# Redesigning a minibinder against the YitH/HolE acetyltransferase (GNAT) domain-containing protein, one variant at a time

The target is the YitH/HolE acetyltransferase (GNAT) domain-containing protein from Strongyloidea: MAPRYAARYGFDEMPNYKHDFASIPTEHIVVPEPAPEYSVKDLKDVNKAEVVSYDVGISHRNRAKYLLEFISTGEIYTKVVLDSSGKVKGLCCIRVVLSSDLCIGPFYADDENAARTLLAAAISSIPDIKKHKILGSLYPAINKEARSLFESIGGGRAKIEPFTQAAFTKKVFPTVGEKVYGVVECATSIV

The binder is a 64-residue minibinder, and its starting sequence is the first reference: QLLYIVIYLLNQFVKDEKIAKKFLKEFKKKPEEDQIKFMKKNENNKDLKDFLRFVFIYLEEILQ

Predicted structure:
């Protein structure tokens, strides 16, 4: 499986697409200040075709079914950020996962202000957030805005470590990586 | 690699750690063709159904 899979999708030549994992204790979580130029909506209030179109710009794949099902299934908190013209500029999904921790993903944003606004809304929508010990996100290390954001919300307690995976795609998506604050899969492109 | 997405989606969609660990242990023992059959045999298990549905969506939509 691995050699055929790696060759087909180029996983064996991805030395420069490094990822970090942020582990943020919820005990002292600092909600980011939203940016006034952006507005946030629940998924039900947004045109799903525009969410899918935004994701295609990030993932370079038609994965509409996977994406839309992922962001709407289970104990999940999904927000979409729009600019003043109503254009989708990001989305953020936080899910309760196996350890009863919170997992961020997907989390995409065109800039840090959109990311901050999304994360503030998503975190604020989680009832009793401190019941979930850790808020975690896997993101491309090239996104330095993501690192700064996660460090700032951790109240000095965020732990950010390199994520080591042996088999990744050989293609680099530079514009994508700078917009990714949390991935929705970790086997092919880690976007 | 199929194993990586299985581990990831187990974490995302399975609520019972004991069930997740048992499934993963049995899955890892099998060669690839038997792994797919093993997943299909379990697709109606209420504790695994969301997880396995997402694995099959991933295989169909992303790995094609």
């Amino acid at each position: 499986m691995a050699p055929r899979y790696a060759a087909r999708y180029g996983f064996d030549e991805m030395p420069n697409y490094k990822h970090d994992f942020a582990s943020i204790p919820t005990e002292h979580i600092v909600v980011p200040e939203p940016a006034p130029e952006y507005s946030v909506k629940d998924l039900k209030d947004v045109n799903k075709a525009e969410v899918v179109s935004y994701d295609v710009g990030i993932s370079h794949r038609n994965r509409a079914k996977y994406l839309l099902e992922f962001i709407s299934t289970g104990e999940i908190y999904t927000k979409v950020v729009l600019d003043s013209s109503g254009k989708v500029k990001g989305l953020c999904c936080i899910r309760v996962v196996l350890s009863s921790d919170l997992c961020i993903g997907p989390f995409y944003a065109d800039d840090e202000n959109a990311a901050r606004t999304l994360l503030a809304a998503a975190i604020s929508s989680i009832p009793d957030i401190k019941k979930h010990k850790i808020l975690g996100s896997l993101y491309p290390a090239i996104n330095k805005e993501a690192r700064s954001l996660f460090e700032s919300i951790g109240g000095g307690r965020a732990k950010i470590e390199p994520f080591t995976q042996a088999a990744f795609t050989k293609k680099v998506f530079p514009t994508v990586g700078e917009k990714v604050y949390g991935v929705v899969e970790c086997a092919t492109s880690i976007v | 690699q199929l194993l990586y997405i299985v581990i990831y989606l187990l974490n995302q969609f399975v609520k019972d750690e004991k069930i997740a660990k048992k499934f993963l242990k049995e899955f890892k023992k099998k060669p690839e063709e038997d792994q797919i059959k093993f997943m299909k045999k379990n697709e109606n298990n209420k504790d695994l159904k969301d997880f396995l549905r997402f694995v099959f969506i991933y295989l169909e939509e992303i790995l094609q």

Everything said here about structure and binding comes from structure-based computation; none of it was measured in a laboratory.

## F13L/E32M

F13 sits on the binder's helix 1, where its aromatic ring packs against F70, T73 and R95 of the target. E32, on helix 3, has no steady contact with the target. This variant replaces the first with leucine and the second with methionine.

F13L/E32M yields a binder that is predicted to grip the target less firmly than the reference, so the starting design stays in place. L13 makes only marginal contact with T73 and R95, and the packing on F70 is gone. A likely reason is that leucine, smaller and not aromatic, fills less of the space beside F70, though the pair was not tested apart.

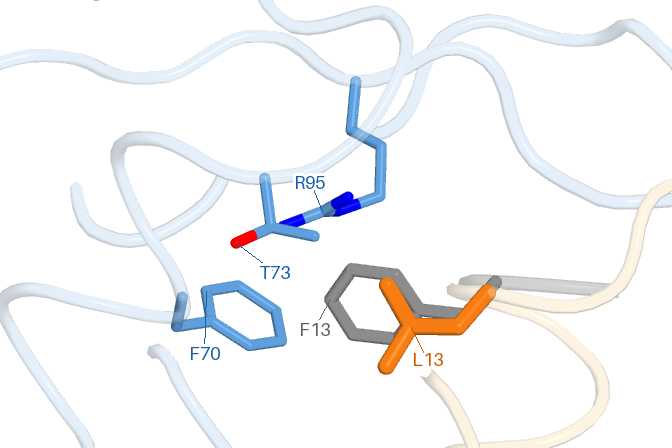
Close-up of F13L, with the old side chain in gray, the new one in orange and the target's F70, T73 and R95 in blue. Each close-up shows one of several predicted models, with close polar atoms joined by dashes; the text follows the consensus of the predictions, so the two can differ.

## K15Q/D16R/E32A

K15 and D16 lie in the loop after helix 1, and each only grazes the target's L98. E32 is the same contact-free helix 3 position as before. The substitutions remove a positive charge at 15, reverse a negative one at 16 and trim the side chain at 32.

Here's the takeaway for K15Q/D16R/E32A: predicted binding deteriorates relative to the reference, which is kept. Q15 and R16 still only graze L98, and A32 touches nothing. Elsewhere, the binder's Y4 loses its packing on A187, while N11 gains packing on V97 and L63 on T188. These mixed changes do not explain the result, and the three substitutions cannot be separated.

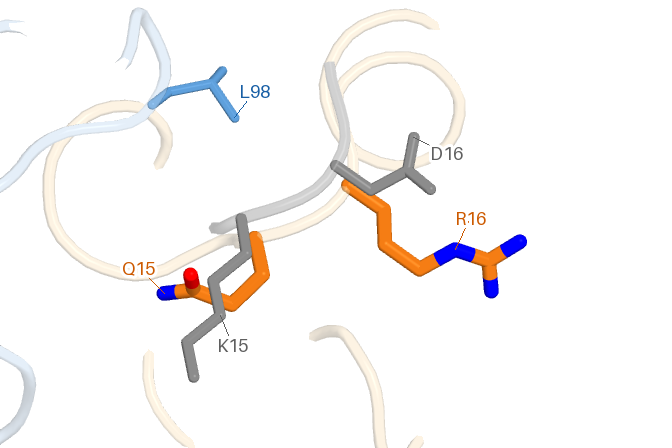
Close-up of K15Q and D16R beside the target's L98.

## Y58R

Y58, on helix 4, packs on the target's Y66 and E185 and hydrogen-bonds to E185 and T188. Arginine swaps an aromatic ring with a polar tip for a long, positively charged chain.

Computed Y58R vs. the reference: the outcome is negative for binding, and Y58 is retained. On paper the new residue looks well placed. R58 still packs on Y66 and E185, keeps a hydrogen bond to T188 and adds a salt bridge, an attraction between opposite charges, with E185. But it also sits close to the target's R61, which carries the same charge. That repulsion may offset the gain, and packing by the binder's Y4, Y8 and E61 is partly lost as well.

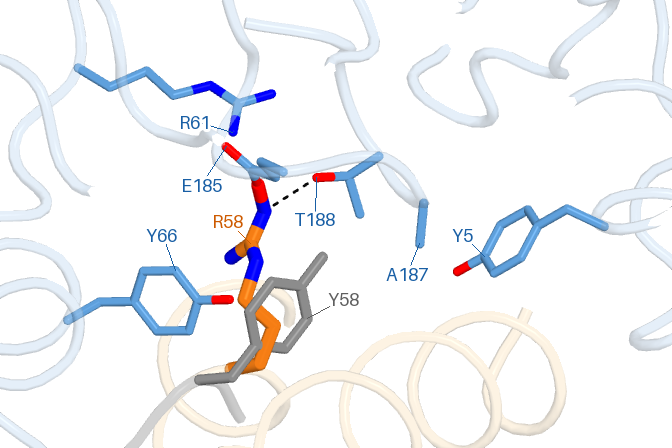
Close-up of Y58R among the target's R61, Y66, E185 and T188.

## E32I/D50Q

E32 again has no steady contact. D50, on helix 4, only grazes the target's T73. Here isoleucine replaces the first and glutamine the second, so two negative charges disappear.

Comment attached to E32I/D50Q: on the predictions, the pair seems not to matter for binding. It is not carried forward. I32 still touches nothing, while Q50 now packs on T73. That extra contact seems to be worth little here, or else to be balanced by something the contacts do not show.

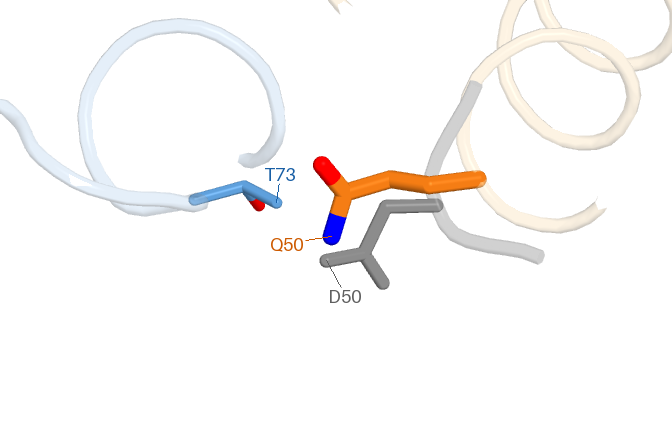
Close-up of D50Q beside the target's T73.

## F13M

This variant returns to F13, which packs on F70, T73 and R95, and changes it alone. Methionine is hydrophobic like phenylalanine, but its side chain is a flexible chain rather than a ring.

Mutant: F13M; predicted classification: affinity-neutral. The reference keeps its phenylalanine. M13 still packs on F70 and R95 and gives up only T73. Its length probably lets it cover much of the surface that the ring covered, whereas the shorter leucine, in its own variant, lost F70.

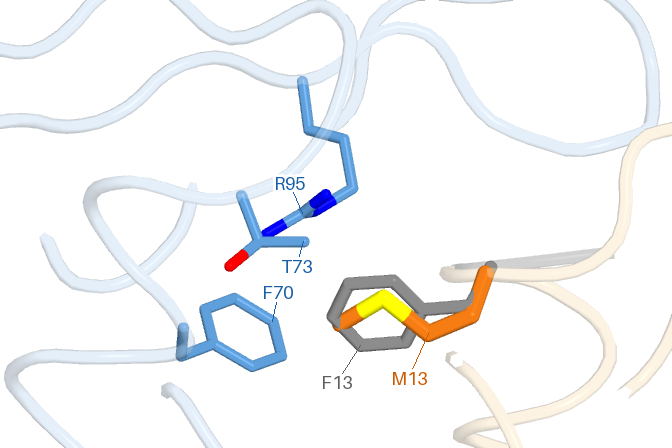
Close-up of F13M against the target's F70, T73 and R95.

## Y8G

Y8, on helix 1, packs on four target residues: F70, V184, E185 and C186. Glycine has no side chain beyond a hydrogen atom, so this substitution asks what the whole tyrosine contributes.

Y8G yields a binder predicted to grip the target less firmly than the reference, and Y8 is kept. G8 merely grazes E185. The loss spreads, too: Y4 no longer packs on A187, and Y58 loses both its packing on E185 and its hydrogen bond to it. N11 gains packing on V97, which evidently does not compensate. The simplest inference is that a large contact surface has been removed.

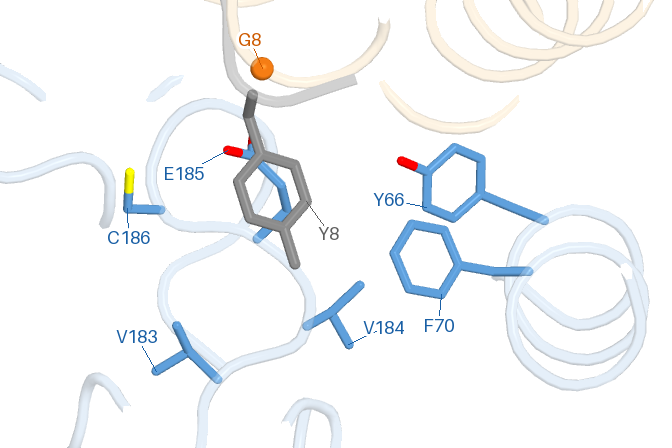
Close-up of Y8G among the target's F70, V184, E185 and C186.

## L9K/D16N/Y58W

L9, on helix 1, only grazes the target's Y66 and F70, and D16 grazes L98. Y58 is the residue that packs on Y66 and E185 and hydrogen-bonds to E185 and T188. The variant puts lysine at 9, asparagine at 16 and tryptophan at 58.

Here's the takeaway for L9K/D16N/Y58W: predicted binding deteriorates sharply against the unchanged reference. K9 does gain contacts, packing on and hydrogen-bonding to Y66 and forming a salt bridge with E185. W58 packs on Y66 and T188 but makes neither of tyrosine's hydrogen bonds. The binder also shifts on the target, costing Y8 its packing on F70 and Q12 its hydrogen bond to R95. Because of that shift, no single substitution can be blamed.

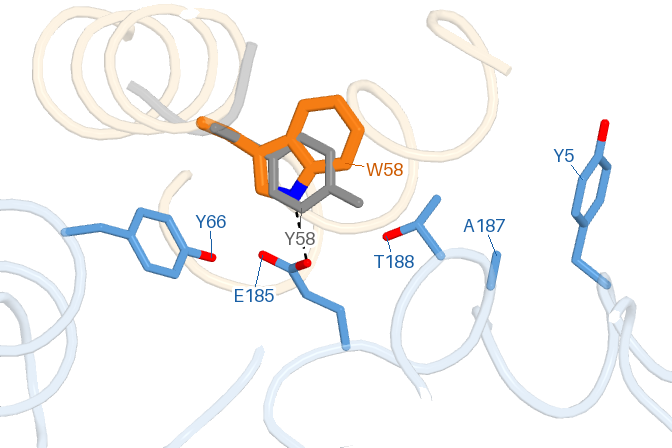
Close-up of Y58W among the target's Y66, E185 and T188.

## Q12L/Q64D

Q12, on helix 1, packs on the target's F70 and R95 and hydrogen-bonds to R95. Q64, at the binder's C-terminal end, has no steady contact. Leucine replaces the first and aspartate the second.

Computed Q12L/Q64D vs. the reference: the outcome is strongly negative for binding, so both glutamines stay. L12 keeps the packing on F70 and R95 and adds V97, yet its side chain cannot hydrogen-bond. Losing the polar link to R95 is a plausible cause, though Q64D was not tested separately and Y8 also loses its packing on F70.

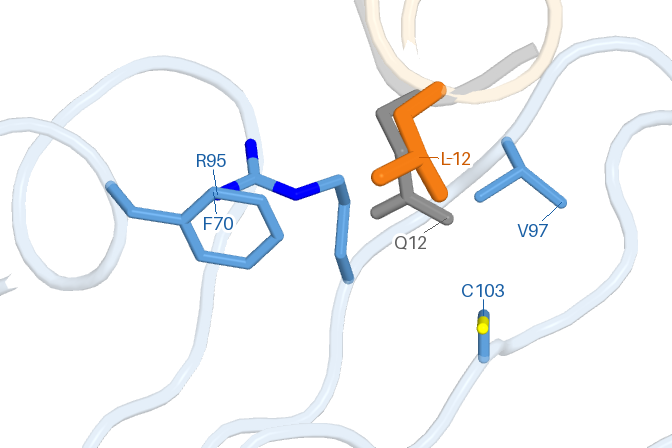
Close-up of Q12L beside the target's F70, R95 and V97.

## N11H

N11, on helix 1, meets the target through its backbone, which hydrogen-bonds to the backbone of L98. Its side chain adds no steady contact. Histidine offers a larger, partly polar ring at the same place.

Comment attached to N11H: the substitution seems to help binding, according to the predictions. It becomes part of the new reference. The backbone hydrogen bond to L98 remains, and H11 now packs on V97, L98 and C103 as well. Since this is a single change, the predicted gain belongs to it, and the likely reason is that the ring covers a surface asparagine left open.

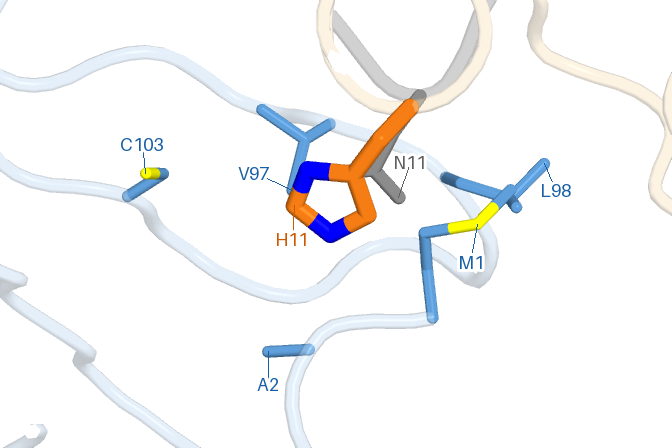
Close-up of N11H against the target's V97, L98 and C103.

## F13D/E61M/I62R

Three contact residues change together in the N11H reference. F13 packs on F70, T73 and R95. On helix 4, E61 packs on R63 and K65 and hydrogen-bonds to the backbone of A64, K65 and Y66, while I62 packs on R63 and Y66. Aspartate, methionine and arginine take their places.

Mutant: F13D/E61M/I62R; predicted classification: strongly affinity-reducing. The reference stands. The model no longer places this binder confidently, so its new contacts cannot be read. The swaps put a charge where F13 met F70, remove the negative charge of E61 near R63 and K65, and add a positive one at 62 near R63. Such mismatches probably contribute, but their shares are unknown.

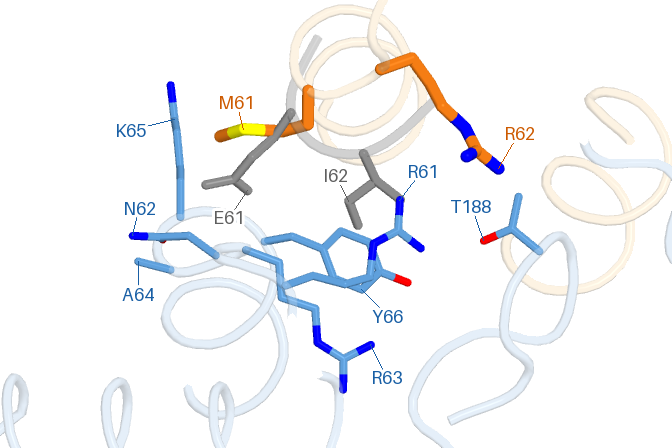
Close-up of E61M and I62R near the target's R63, K65 and Y66, with the variant laid onto the earlier design's pose.

## Y8F/F54H

In the current reference, Y8 packs on F70, V184, E185 and C186 and hydrogen-bonds to the backbone of V184. F54, on helix 4, packs on Y66, E69, F70 and T73. Phenylalanine at 8 removes only a hydroxyl group; histidine at 54 exchanges a hydrophobic ring for a more polar one.

Y8F/F54H yields a binder that is predicted to grip the target more firmly than the reference, and both substitutions are carried forward with N11H. F8 keeps all four packing contacts without the hydrogen bond, so the hydroxyl may be dispensable. H54 gives up Y66 but hydrogen-bonds to the backbone of E69 and F70. Nearby, L9, D50 and R53 gain packing. Which substitution brings the benefit is not resolved.

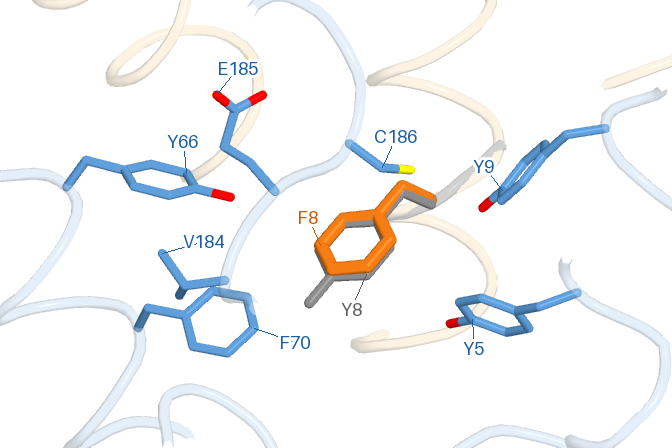
Close-up of Y8F among the target's F70, V184, E185 and C186.

## R53L/E60G

R53, on helix 4, packs on the target's E69 and forms a salt bridge with it. E60, on the same helix, only grazes K65. Leucine removes the charge at 53, and glycine removes the side chain at 60.

Here's the takeaway for R53L/E60G: predicted binding deteriorates sharply, and the reference is unchanged. No confident placement of the binder emerges, so there are no new contacts to interpret. Loss of the charge pairing with E69 is a reasonable suspect. Glycine also tends to loosen helices, however, and the two effects cannot be told apart here.

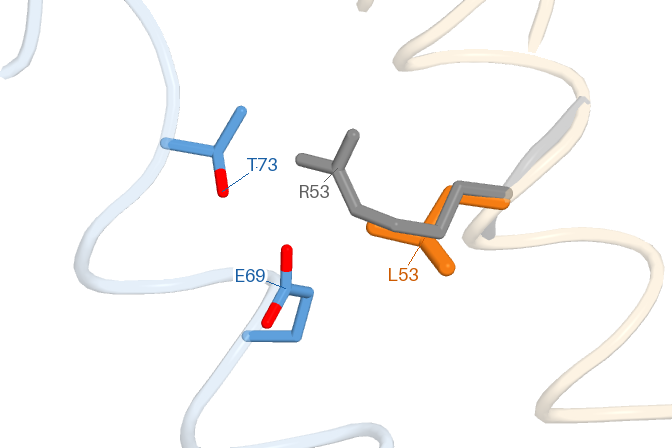
Close-up of R53L near the target's E69 and T73, with the variant laid onto the earlier design's pose.

## L9H/E17K/H54M

L9 now packs on the target's F70. E17, on helix 2, grazes L98 and S99. H54, introduced two variants ago, packs on E69, F70 and T73 and hydrogen-bonds to the backbone of E69 and F70. They become histidine, lysine and methionine.

Computed L9H/E17K/H54M vs. the reference: the outcome is positive for binding. All three join N11H and Y8F in the new reference. H9 packs on Y66 and hydrogen-bonds to it, K17 packs on L98, and M54 packs on Y66, E69 and F70. R53 gains a hydrogen bond to T73, although some packing by F8 and R53 is lost. The added contacts with Y66 may help, but the credit has to be shared.

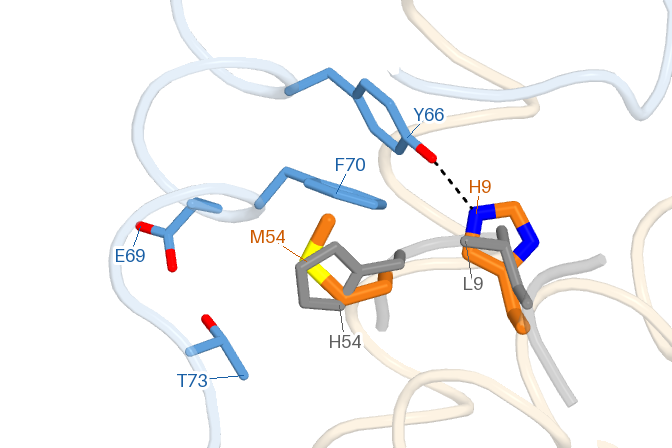
Close-up of L9H and H54M against the target's Y66, E69, F70 and T73.

## Y4P

Y4 lies near the start of helix 1 and only grazes the target's A187. Proline is smaller, rigid and not aromatic.

Comment attached to Y4P: by the predictions, it seems not to matter for binding. The reference keeps Y4. P4 grazes A187 just as tyrosine did, which fits a position at the margin of the interface, where there is little contact to lose.

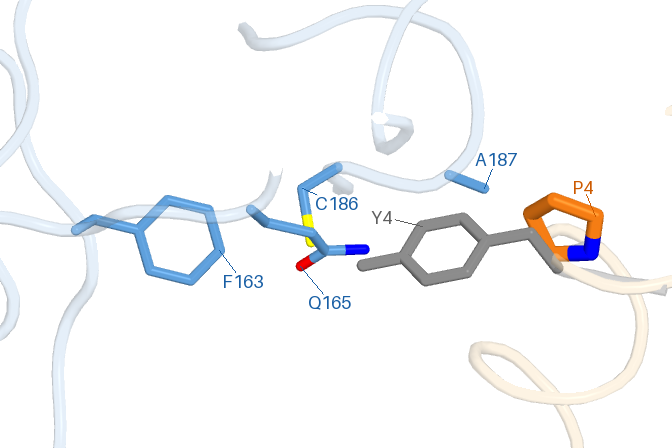
Close-up of Y4P beside the target's A187.

## F13W/D16G

F13 still packs on F70, T73 and R95, and D16 still grazes L98. Tryptophan enlarges the aromatic ring at 13, and glycine strips the side chain from 16.

Mutant: F13W/D16G; predicted classification: affinity-reducing. Neither substitution is kept. W13 packs on the same three residues and G16 still grazes L98, so the contacts do not explain the decline. Nor can the two changes be separated.

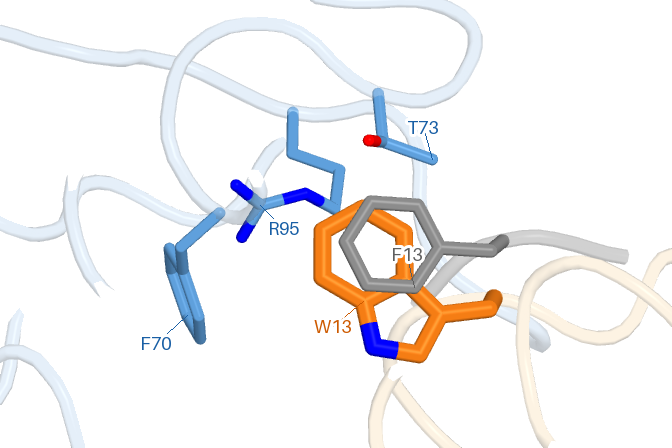
Close-up of F13W against the target's F70, T73 and R95.

## D50Y

D50 packs on the target's T73 in the current reference, close to where R53 hydrogen-bonds to the same residue. Tyrosine replaces a small, negatively charged side chain with a bulky aromatic one.

D50Y yields a binder predicted to grip the target less firmly than the reference, so D50 remains. Y50 packs on T73 too, but R53 loses its hydrogen bond there. The larger side chain may be crowding out that interaction.

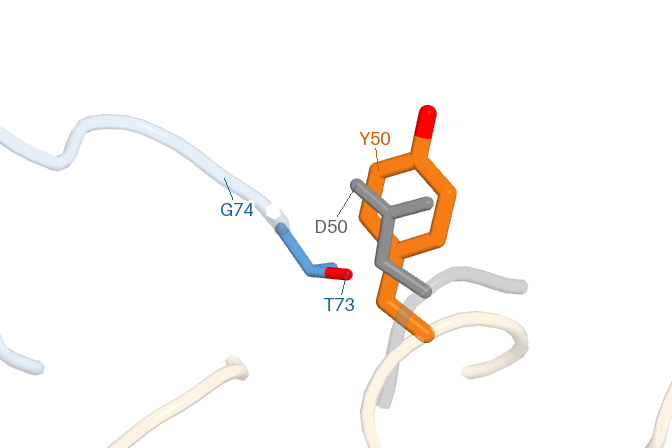
Close-up of D50Y beside the target's T73 and G74.

## The final design

The best design is the L9H/E17K/H54M variant. Relative to the start it carries Y8F, L9H, N11H, E17K and F54M, and its predicted binding is far better: QLLYIVIFHLHQFVKDKKIAKKFLKEFKKKPEEDQIKFMKKNENNKDLKDFLRMVFIYLEEILQ

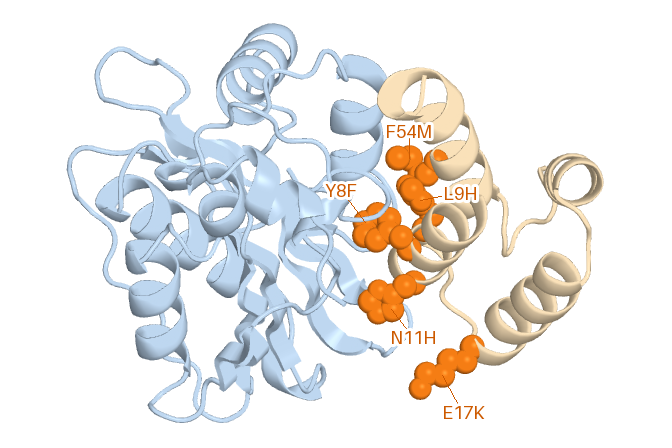
The whole final complex, with the target in pale blue, the binder in pale orange and the side chains that differ from the start as orange spheres.

## What this target wants from a binder

The predictions favor a binder whose helix 1 lays a mostly hydrophobic, partly aromatic face against the target's F70 and the strand from R95 to L98. Position 8 wants a large aromatic side chain: glycine costs binding, while phenylalanine sits in the best design without tyrosine's hydroxyl. Position 13 wants phenylalanine or the similarly far-reaching methionine. Leucine and tryptophan each appear in weaker variants and aspartate in a much weaker one, always with other changes. Histidine at 11 has the clearest support, since it was tested alone. Glutamine at 12 is best kept for its hydrogen bond to R95, with the caution that its replacement was tested alongside Q64D.

Helix 4 supplies the more polar half of the interface. Arginine at 53 matches the target's E69, and glutamate at 61 suits R63 and K65, with isoleucine at 62 packing alongside. All three are worth keeping, though each was changed only in combination. Tyrosine at 58 combines packing on Y66 with a hydrogen bond to E185; arginine there is predicted to be worse, even with its salt bridge. Position 54 is more forgiving, as histidine and then methionine both appear in improved designs. Position 50 is better left without a bulky ring.

Histidine at 9 and lysine at 17 belong to the best design, but their separate contributions are unknown. Position 4 seems free to vary. The main things to avoid are positive charge near R61 and R63, loss of the polar partners for R95 and E69, and the assumption that one more contact always means a better binder.